Mutations in a minibinder against a Cytophagales response regulatory domain-containing protein

Target sequence: MSSKILIVEDDVVFCKLLTRFLSKNNFEVMDAQNGKDALELMDLNNFGQAILDYRLPDMNGVEILKKLKFKNPETKVLLITRFGDEEVAAEAKSAGADAFIAKPIDPDDLLKIIKSM

Starting binder: MDAEERELRSNARFFSKIMEREDVDAELIEIYQELYERVRRHRETHPSSAPLYEYLERQLRRAIRRYREREARRQ

A model of the two together, with the target as the first chain:
């Protein structure tokens, strides 16, 4: 059973890039640019993995992480943080995040994490 | 440096590394051009962005060159 990946990233261009990059690497991807849209996708779809930016315009990524894990504890979640946001990583780990990556993101590191989650 | 410029630099580095890969296609280049245009507009109101704009312009030219060379090798 192939795993769908949810991407939540408010930067439209970066979101398109992540989506296209992962799709070319044979992942099924859906994306949202804010928390509200992400929650709507979660209502209509089952995601095996998610890639969440911590900072979103309407909520933070940890709120989405908690809802994903409540819906399905098996969903693996990667949180994107900014350099210097180590306290955010600790909060996300406490909330159940499976992995973290800090911007600027290395594409090969991203693929390694996604494949190993 | 403002937050928007830091974000654009971060995204530009990710794009640049992808453009070095053999699986780059026209769609990825088109997305890169969107990033370039956004930085170009940002430069008009933030002169400190000139180095970032110049960097993205060079990376775009390099990406197009690599893509064309790869397509020529497939012929």
């Amino acid at each position: 059973m192939s795993s769908k990946i949810l991407i939540v990233e408010d930067d439209v261009v970066f979101c398109k890039l992540l989506t296209r990059f992962l799709s070319k690497n044979n992942f099924e991807v859906m994306d949202a640019q804010n928390g509200k849209d992400a929650l709507e996708l979660m209502d209509l779809n089952n995601f095996g993995q998610a890639i969440l930016d911590y900072r979103l315009p309407d909520m933070n990524g940890v709120e989405i992480l908690k809802k994903l894990k409540f819906k399905n504890p098996e969903t693996k979640v990667l949180l994107i943080t900014r350099f210097g946001d180590e306290e955010v990583a600790a909060e996300a780990k406490s909330a159940g995040a499976d992995a973290f990556i800090a911007k600027p993101i290395d594409p090969d590191d991203l693929l390694k994490i996604i494949k190993s989650m | 440096m403002d937050a928007e410029e830091r974000e654009l630099r971060s995204n530009a580095r990710f794009f640049s590394k992808i453009m070095e890969r053999e699986d780059v296609d026209a769609e990825l280049i088109e997305i890169y051009q969107e990033l370039y245009e956004r930085v170009r507009r940002h430069r008009e109101t933030h002169p400190s962005s000139a180095p970032l704009y110049e960097y993205l312009e060079r990376q775009l030219r390099r990406a197009i060159r690599r893509y064309r060379e790869r397509e020529a090798r497939r012929q």

All structures and binding effects described here were computed, and it would take experiments to confirm them.

1. Arg21→His/Glu27→Arg/Glu34→Pro/Arg38→Val ranked far lower than the starting design, which stayed the template. The original residues had formed salt bridges with the target's Asp108, Arg20, Lys16 and Asp11, respectively, whereas the mutant could not be placed reliably on the target. Lost charge pairing and a proline inside helix 2 were both plausible causes, but their effects could not be separated.

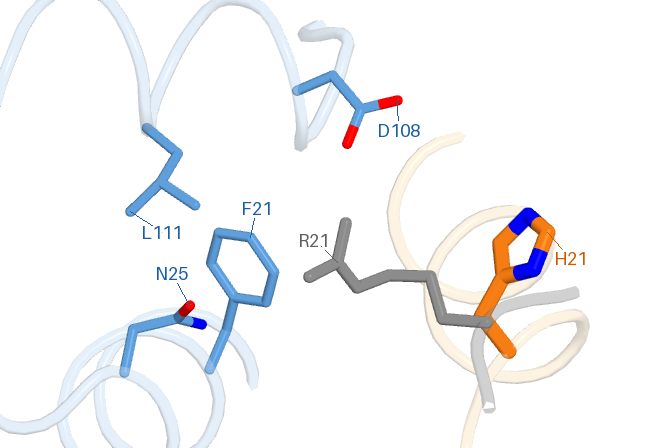
Arg21→His near target Phe21, Asn25, Asp108 and Leu111, with the old side chain gray, the new one orange and target residues blue. These views use one predicted model apiece and draw its polar contacts as dashes; the text counts only contacts that most of the models share.

2. Leu35→Arg scored level with the template and was not kept. Both side chains only grazed the target's Val13 from helix 2. Despite some rearranged contacts elsewhere, this position seemed peripheral enough to accept either a hydrophobic or a charged residue.

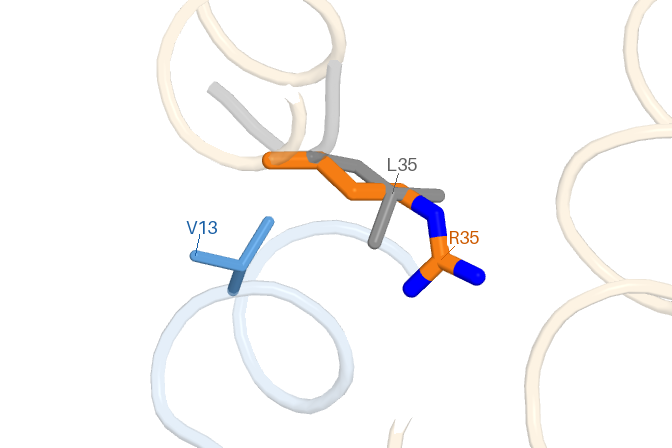
Leu35→Arg beside the target's Val13.

3. Phe14→Arg was predicted to bind worse. From helix 1, the phenylalanine had nestled among the target's Phe14, Leu17, Leu18, Ile105, Pro107 and Leu110. Arginine reached only Phe14 and Leu17 of that group, and the binder's Glu7 lost its salt bridges. A charged side chain was probably a poor match for such a nonpolar patch, and the template kept its ring.

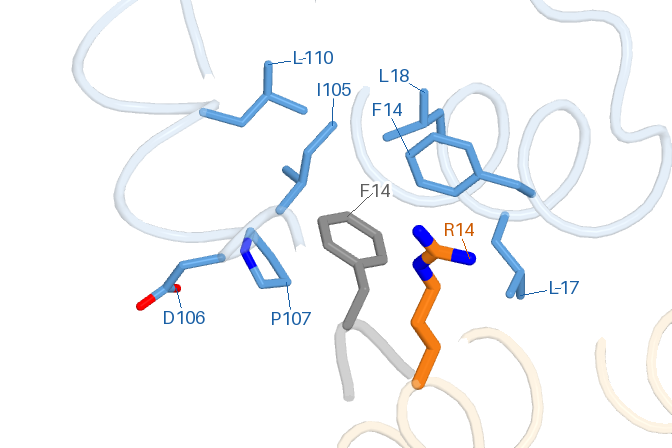
Phe14→Arg among target residues including Phe14, Leu17, Leu18 and Pro107.

4. Ser10→Glu was expected to be a much stronger binder and became the template. Serine, on helix 1, had simply rested against the target's Pro104. The longer, negatively charged glutamate kept that contact and added a salt bridge to Arg82 in a target loop, which likely contributed to the gain. Elsewhere, the binder's Glu7 gave up its bridges to target Arg82 and Lys103, while its Glu22 paired with target Arg20.

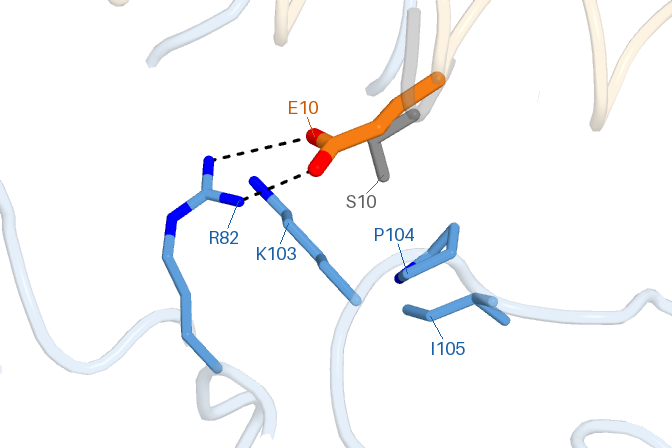
Ser10→Glu with the target's Arg82, Lys103, Pro104 and Ile105.

5. Phe14→Leu/Arg21→Leu/Glu22→Arg/Asp23→Glu scored below the new template and was dropped. Leucine at 14 still occupied the hydrophobic patch, but binder positions 21 to 23 made no lasting contact, so the bridges to target Asp108 and Arg20 were gone. The binder also shifted, and its Glu10 parted from target Arg82. Any of these losses could have mattered.

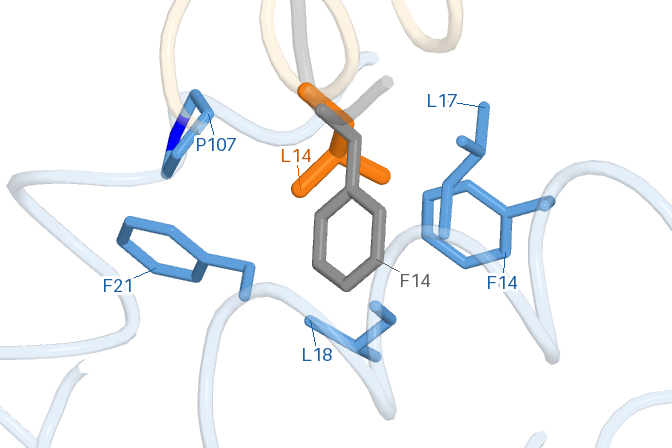
Phe14→Leu, with the old binder overlaid on the new pose, near target Phe14, Leu17, Leu18, Phe21 and Pro107.

6. Phe15→Leu left the ranking essentially unchanged, so the template stood. The phenylalanine on helix 1 had only brushed the target's Leu17, and leucine settled against it more fully. An aromatic ring was apparently unnecessary here, although the closer fit brought no predicted benefit.

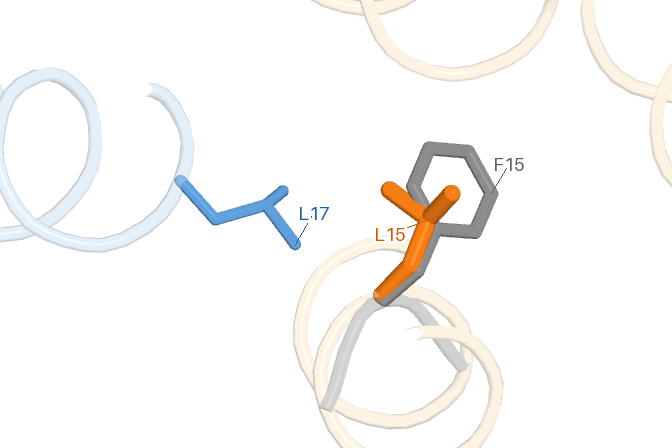
Phe15→Leu next to the target's Leu17.

7. Arg21→Asp/Glu22→Asp/Asp25→Ser/Arg38→Lys was predicted to bind far worse and was discarded. Aspartate at 21 lost both Phe21 and Asp108 of the target, while aspartate at 22 preserved the bridge to target Arg20. In the same binder loop, Ser25 offered just a hydrogen bond to Arg20 in place of bridges to target Arg20 and Lys24. Lysine at 38 no longer paired with target Asp11. The combined loss of charge pairs was the likely cost.

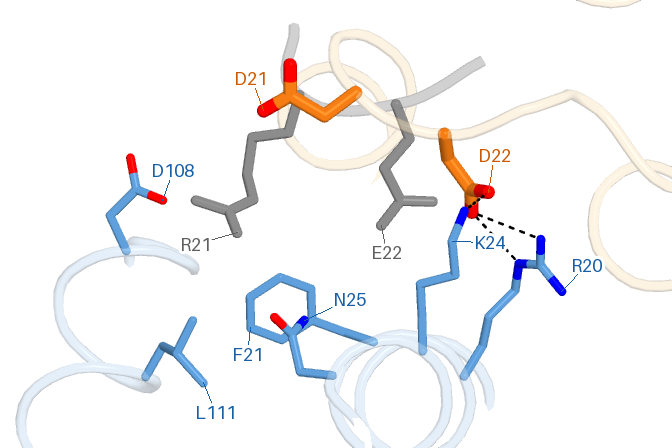
Glu22→Asp and Arg21→Asp with target residues including Arg20, Phe21, Lys24 and Asp108.

8. Arg21→Tyr was expected to hurt binding and was not adopted. Arginine, at the end of helix 1, had lain against the target's Phe21 while forming a salt bridge with its Asp108. Tyrosine touched Asp108 but had no charge to offer it, and lost the Phe21 contact. Because this mutation came alone, it suggested that arginine's long chain and positive tip suited the site.

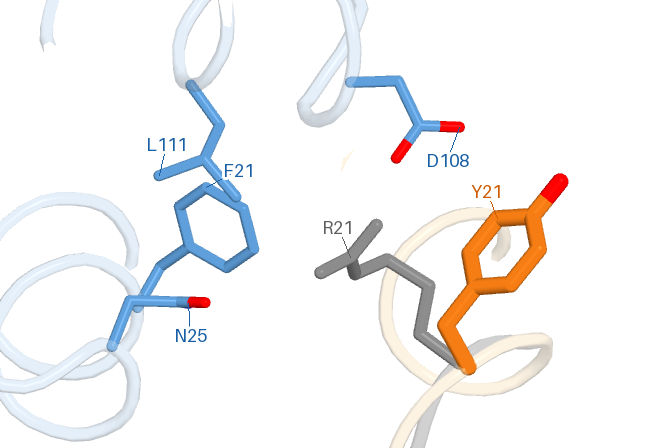
Arg21→Tyr near the target's Phe21, Asn25, Asp108 and Leu111.

9. With Asn11→Leu/Phe14→Glu/Arg21→Glu/Glu34→Ile, the mutant scored far below the template and was set aside. No dependable model of the complex emerged, leaving only the old contacts as a guide. They implied that one new carboxylate would face the hydrophobic patch and another the acidic target Asp108, while isoleucine at 34 could not form the bridge to target Lys16.

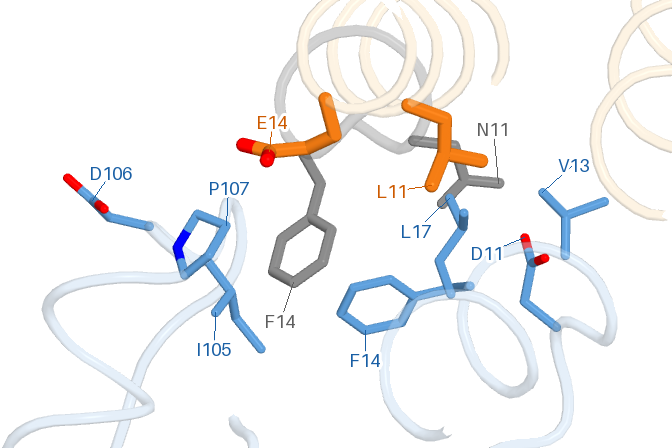
Phe14→Glu and Asn11→Leu with target residues including Asp11, Val13, Phe14 and Leu17.

10. Glu7→Arg/Leu8→Met/Asn11→Ile/Arg66→Leu ranked higher, and all four mutations passed into the template. On helix 1, Glu7 had sat near the like-charged target Asp11, so arginine may have relieved repulsion despite making little contact. Isoleucine at 11 gave up asparagine's hydrogen bond to Asp11 but presented a nonpolar surface to the target's Val13 and Phe14. Binder positions 8 and 66, the latter on helix 3, had no stable contact before or after. No single mutation could be credited.

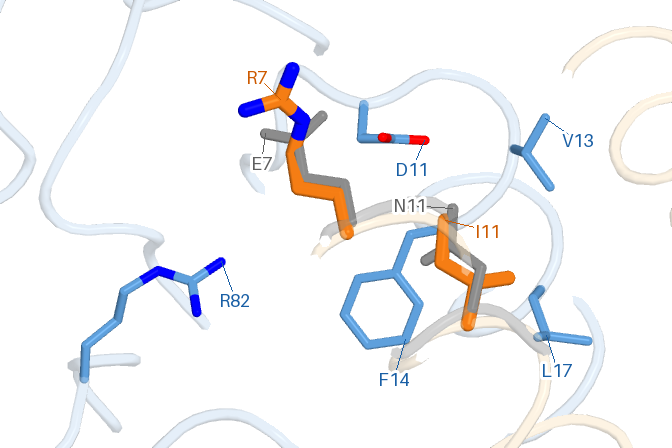
Asn11→Ile and Glu7→Arg with target Asp11, Val13, Phe14, Leu17 and Arg82.

11. Ile11→Ala/Phe14→Trp/Glu27→Pro/Arg38→His was expected to be a much weaker binder and went no further. Tryptophan covered the hydrophobic patch and even hydrogen-bonded to the backbone of target Ile105. However, alanine largely lost the packing against target Val13 and Phe14, histidine dropped the bridge to target Asp11, and the binder's Glu10 lost its bridge to Arg82. Proline may also have disturbed helix 2. Tryptophan's own effect remained unknown.

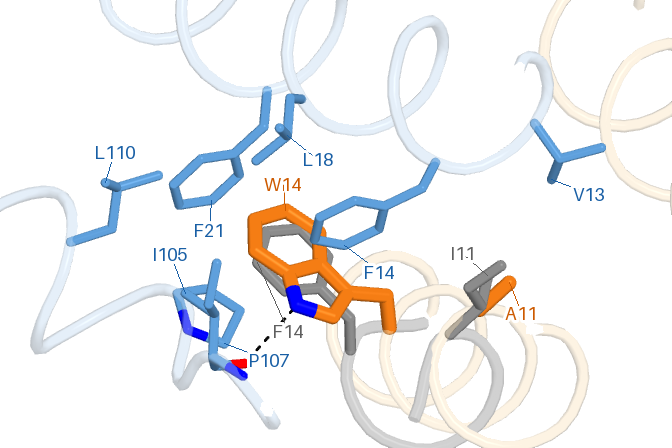
Phe14→Trp and Ile11→Ala amid target residues including Val13, Phe14, Ile105 and Leu110.

12. Gln33→Arg was predicted to bind about as well as the template and was not retained. Neither residue engaged the target from this helix 2 position, which probably explained why the added charge made little difference.

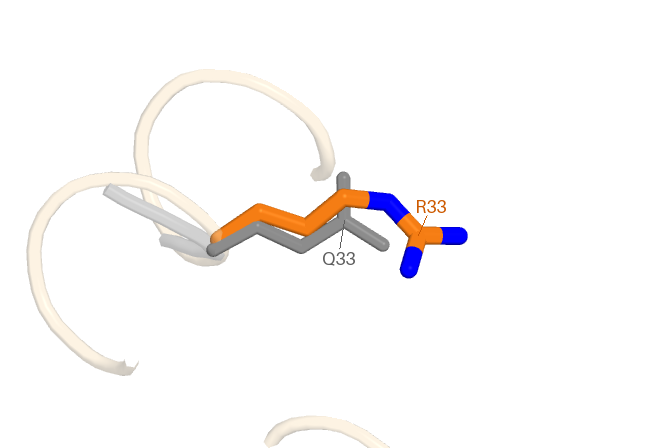
Gln33→Arg, with no target residue near enough to be drawn.

13. Phe14→Leu/Arg21→Phe/Asp25→Ser/Glu34→Gln ranked lower, leaving the template as it was. Leucine held most of the hydrophobic patch but missed target Ile105. The other mutations replaced charged residues with neutral ones, removing bridges to the target's Asp108, Arg20, Lys24 and Lys16, and the binder's Glu10 and Lys17 lost theirs too. New pairing of binder Arg7 with target Glu9 and Asp11 evidently did not compensate.

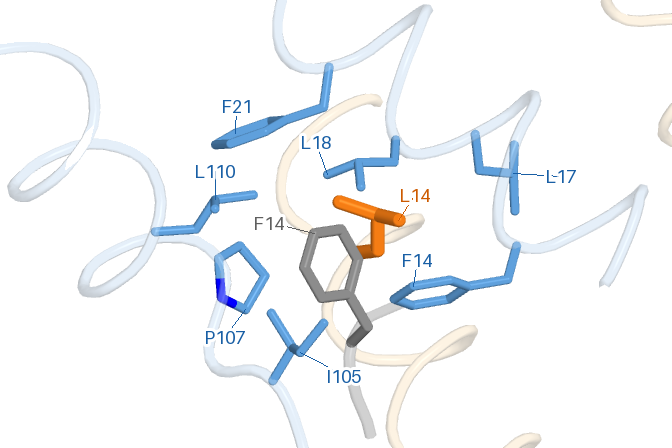
Phe14→Leu with target residues including Phe14, Leu17, Phe21 and Ile105.

14. The combination Arg7→Asp/Ile18→Ala/Leu28→Asp/Arg38→Lys was expected to hurt binding badly and was rejected. Salt bridges were plentiful: the new Asp7 paired with target Arg82, Asp28 with target Arg20 and Lys24, and Lys38 with target Asp11. Yet alanine at 18 no longer reached target Leu17, and the binder's Glu22 and Asp25 lost their links to Arg20 and Lys24, respectively. Perhaps the new pairs partly displaced old ones, while removing hydrophobic bulk at 18 and 28 loosened the packing.

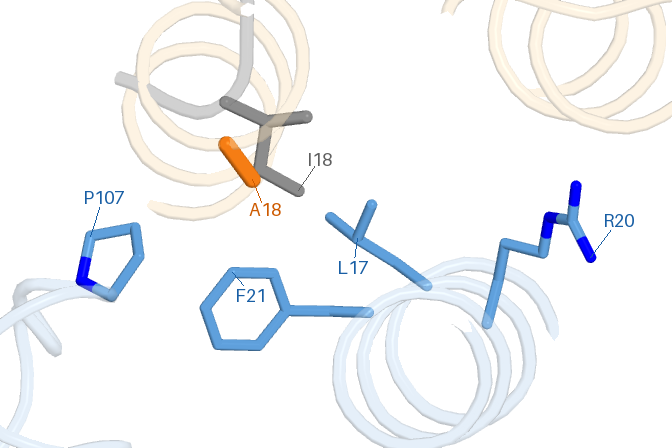
Ile18→Ala near the target's Leu17, Arg20, Phe21 and Pro107.

15. For Ala3→Glu, the ranking was about the same, and the template kept alanine. This position early in helix 1 went from having no regular partner to forming a salt bridge with target Arg82. The binder's Glu10 already paired with that arginine, so another acid may have had little to add.

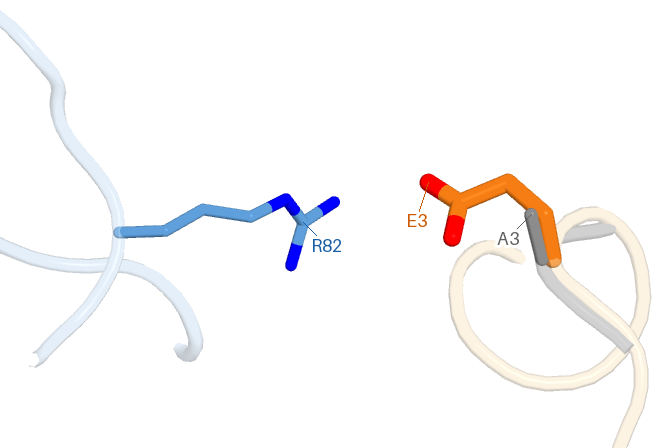
Ala3→Glu beside the target's Arg82.

16. Glu10→Gln/Phe14→Leu/Ile18→Phe/Asp25→Glu scored below the template and was not carried forward. Glutamine gained a hydrogen bond to the backbone of target Ile105 but, being neutral, forfeited the Arg82 salt bridge. Leucine at 14 again fell short of Ile105, while phenylalanine at 18 extended its packing to target Arg20. Glutamate at 25 kept aspartate's charge yet lost the bridges to target Arg20 and Lys24, hinting that length mattered in this loop.

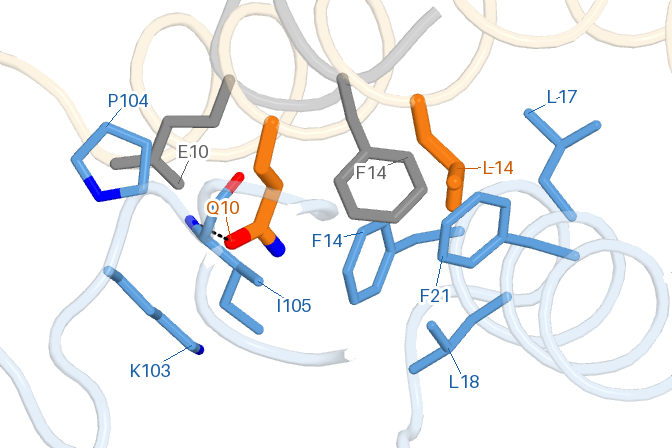
Phe14→Leu and Glu10→Gln with target residues including Phe14, Leu17, Pro104 and Ile105.

17. Glu10→Trp/Ile11→Lys/Arg13→Met/Glu22→Trp was predicted to bind much worse, and the template was retained. Tryptophan at 10 spread over the target's Phe14 and its loop from Lys103 to Ile105, and tryptophan at 22 met target Phe21, Asn25 and Leu111. These contacts replaced the bridges to target Arg82 and Arg20. Lysine paired with target Asp11 but left Val13, and methionine lost touch with target Pro104. Added bulk seemed a poor substitute for the original pairings.

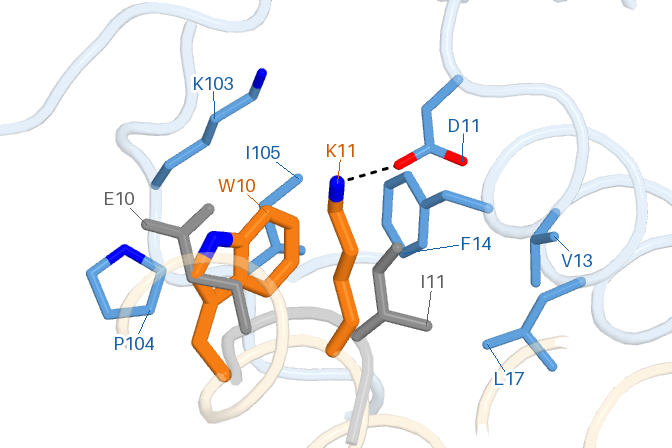
Glu10→Trp and Ile11→Lys with target residues including Asp11, Val13, Phe14 and Pro104.

The best design overall was mutant 10, which carried Glu7→Arg/Leu8→Met/Ser10→Glu/Asn11→Ile/Arg66→Leu relative to the start. It ranked far higher than the starting binder, and its interface was predicted with confidence.

Final sequence: MDAEERRMREIARFFSKIMEREDVDAELIEIYQELYERVRRHRETHPSSAPLYEYLERQLRRAIRLYREREARRQ

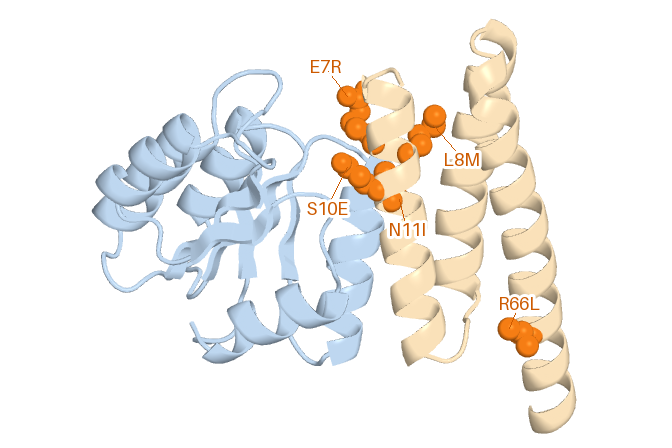
The whole final complex, with the target pale blue, the binder pale orange and side chains that differ from the start shown as orange spheres.

Taken together, the predictions favored a hydrophobic center ringed by matched charges. The center was the binder's Phe14, set against target Phe14, Leu17, Leu18, Phe21, Ile105 and Pro107. Nonpolar residues at binder positions 11, 15, 18, 28 and 31 accompanied it, and leucine served as well as phenylalanine at 15.

Around the rim, single mutations gave the clearest support to glutamate at 10, facing target Arg82, and arginine at 21, facing target Phe21 and Asp108. With less certainty, since the evidence came from combined mutations, the predictions favored the binder's Glu22 and Asp25 toward target Arg20 and Lys24, its Glu34 toward target Lys16, and its Arg38 toward target Asp11.

They disfavored a charge at binder position 14 and every replacement tried at 21. Prolines in helix 2 and the loss of hydrophobic bulk at 11, 18 or 28 appeared only in mutants that ranked far lower, though never in isolation. Extra salt bridges or larger rings were not enough to improve predicted binding when established contacts were lost along the way.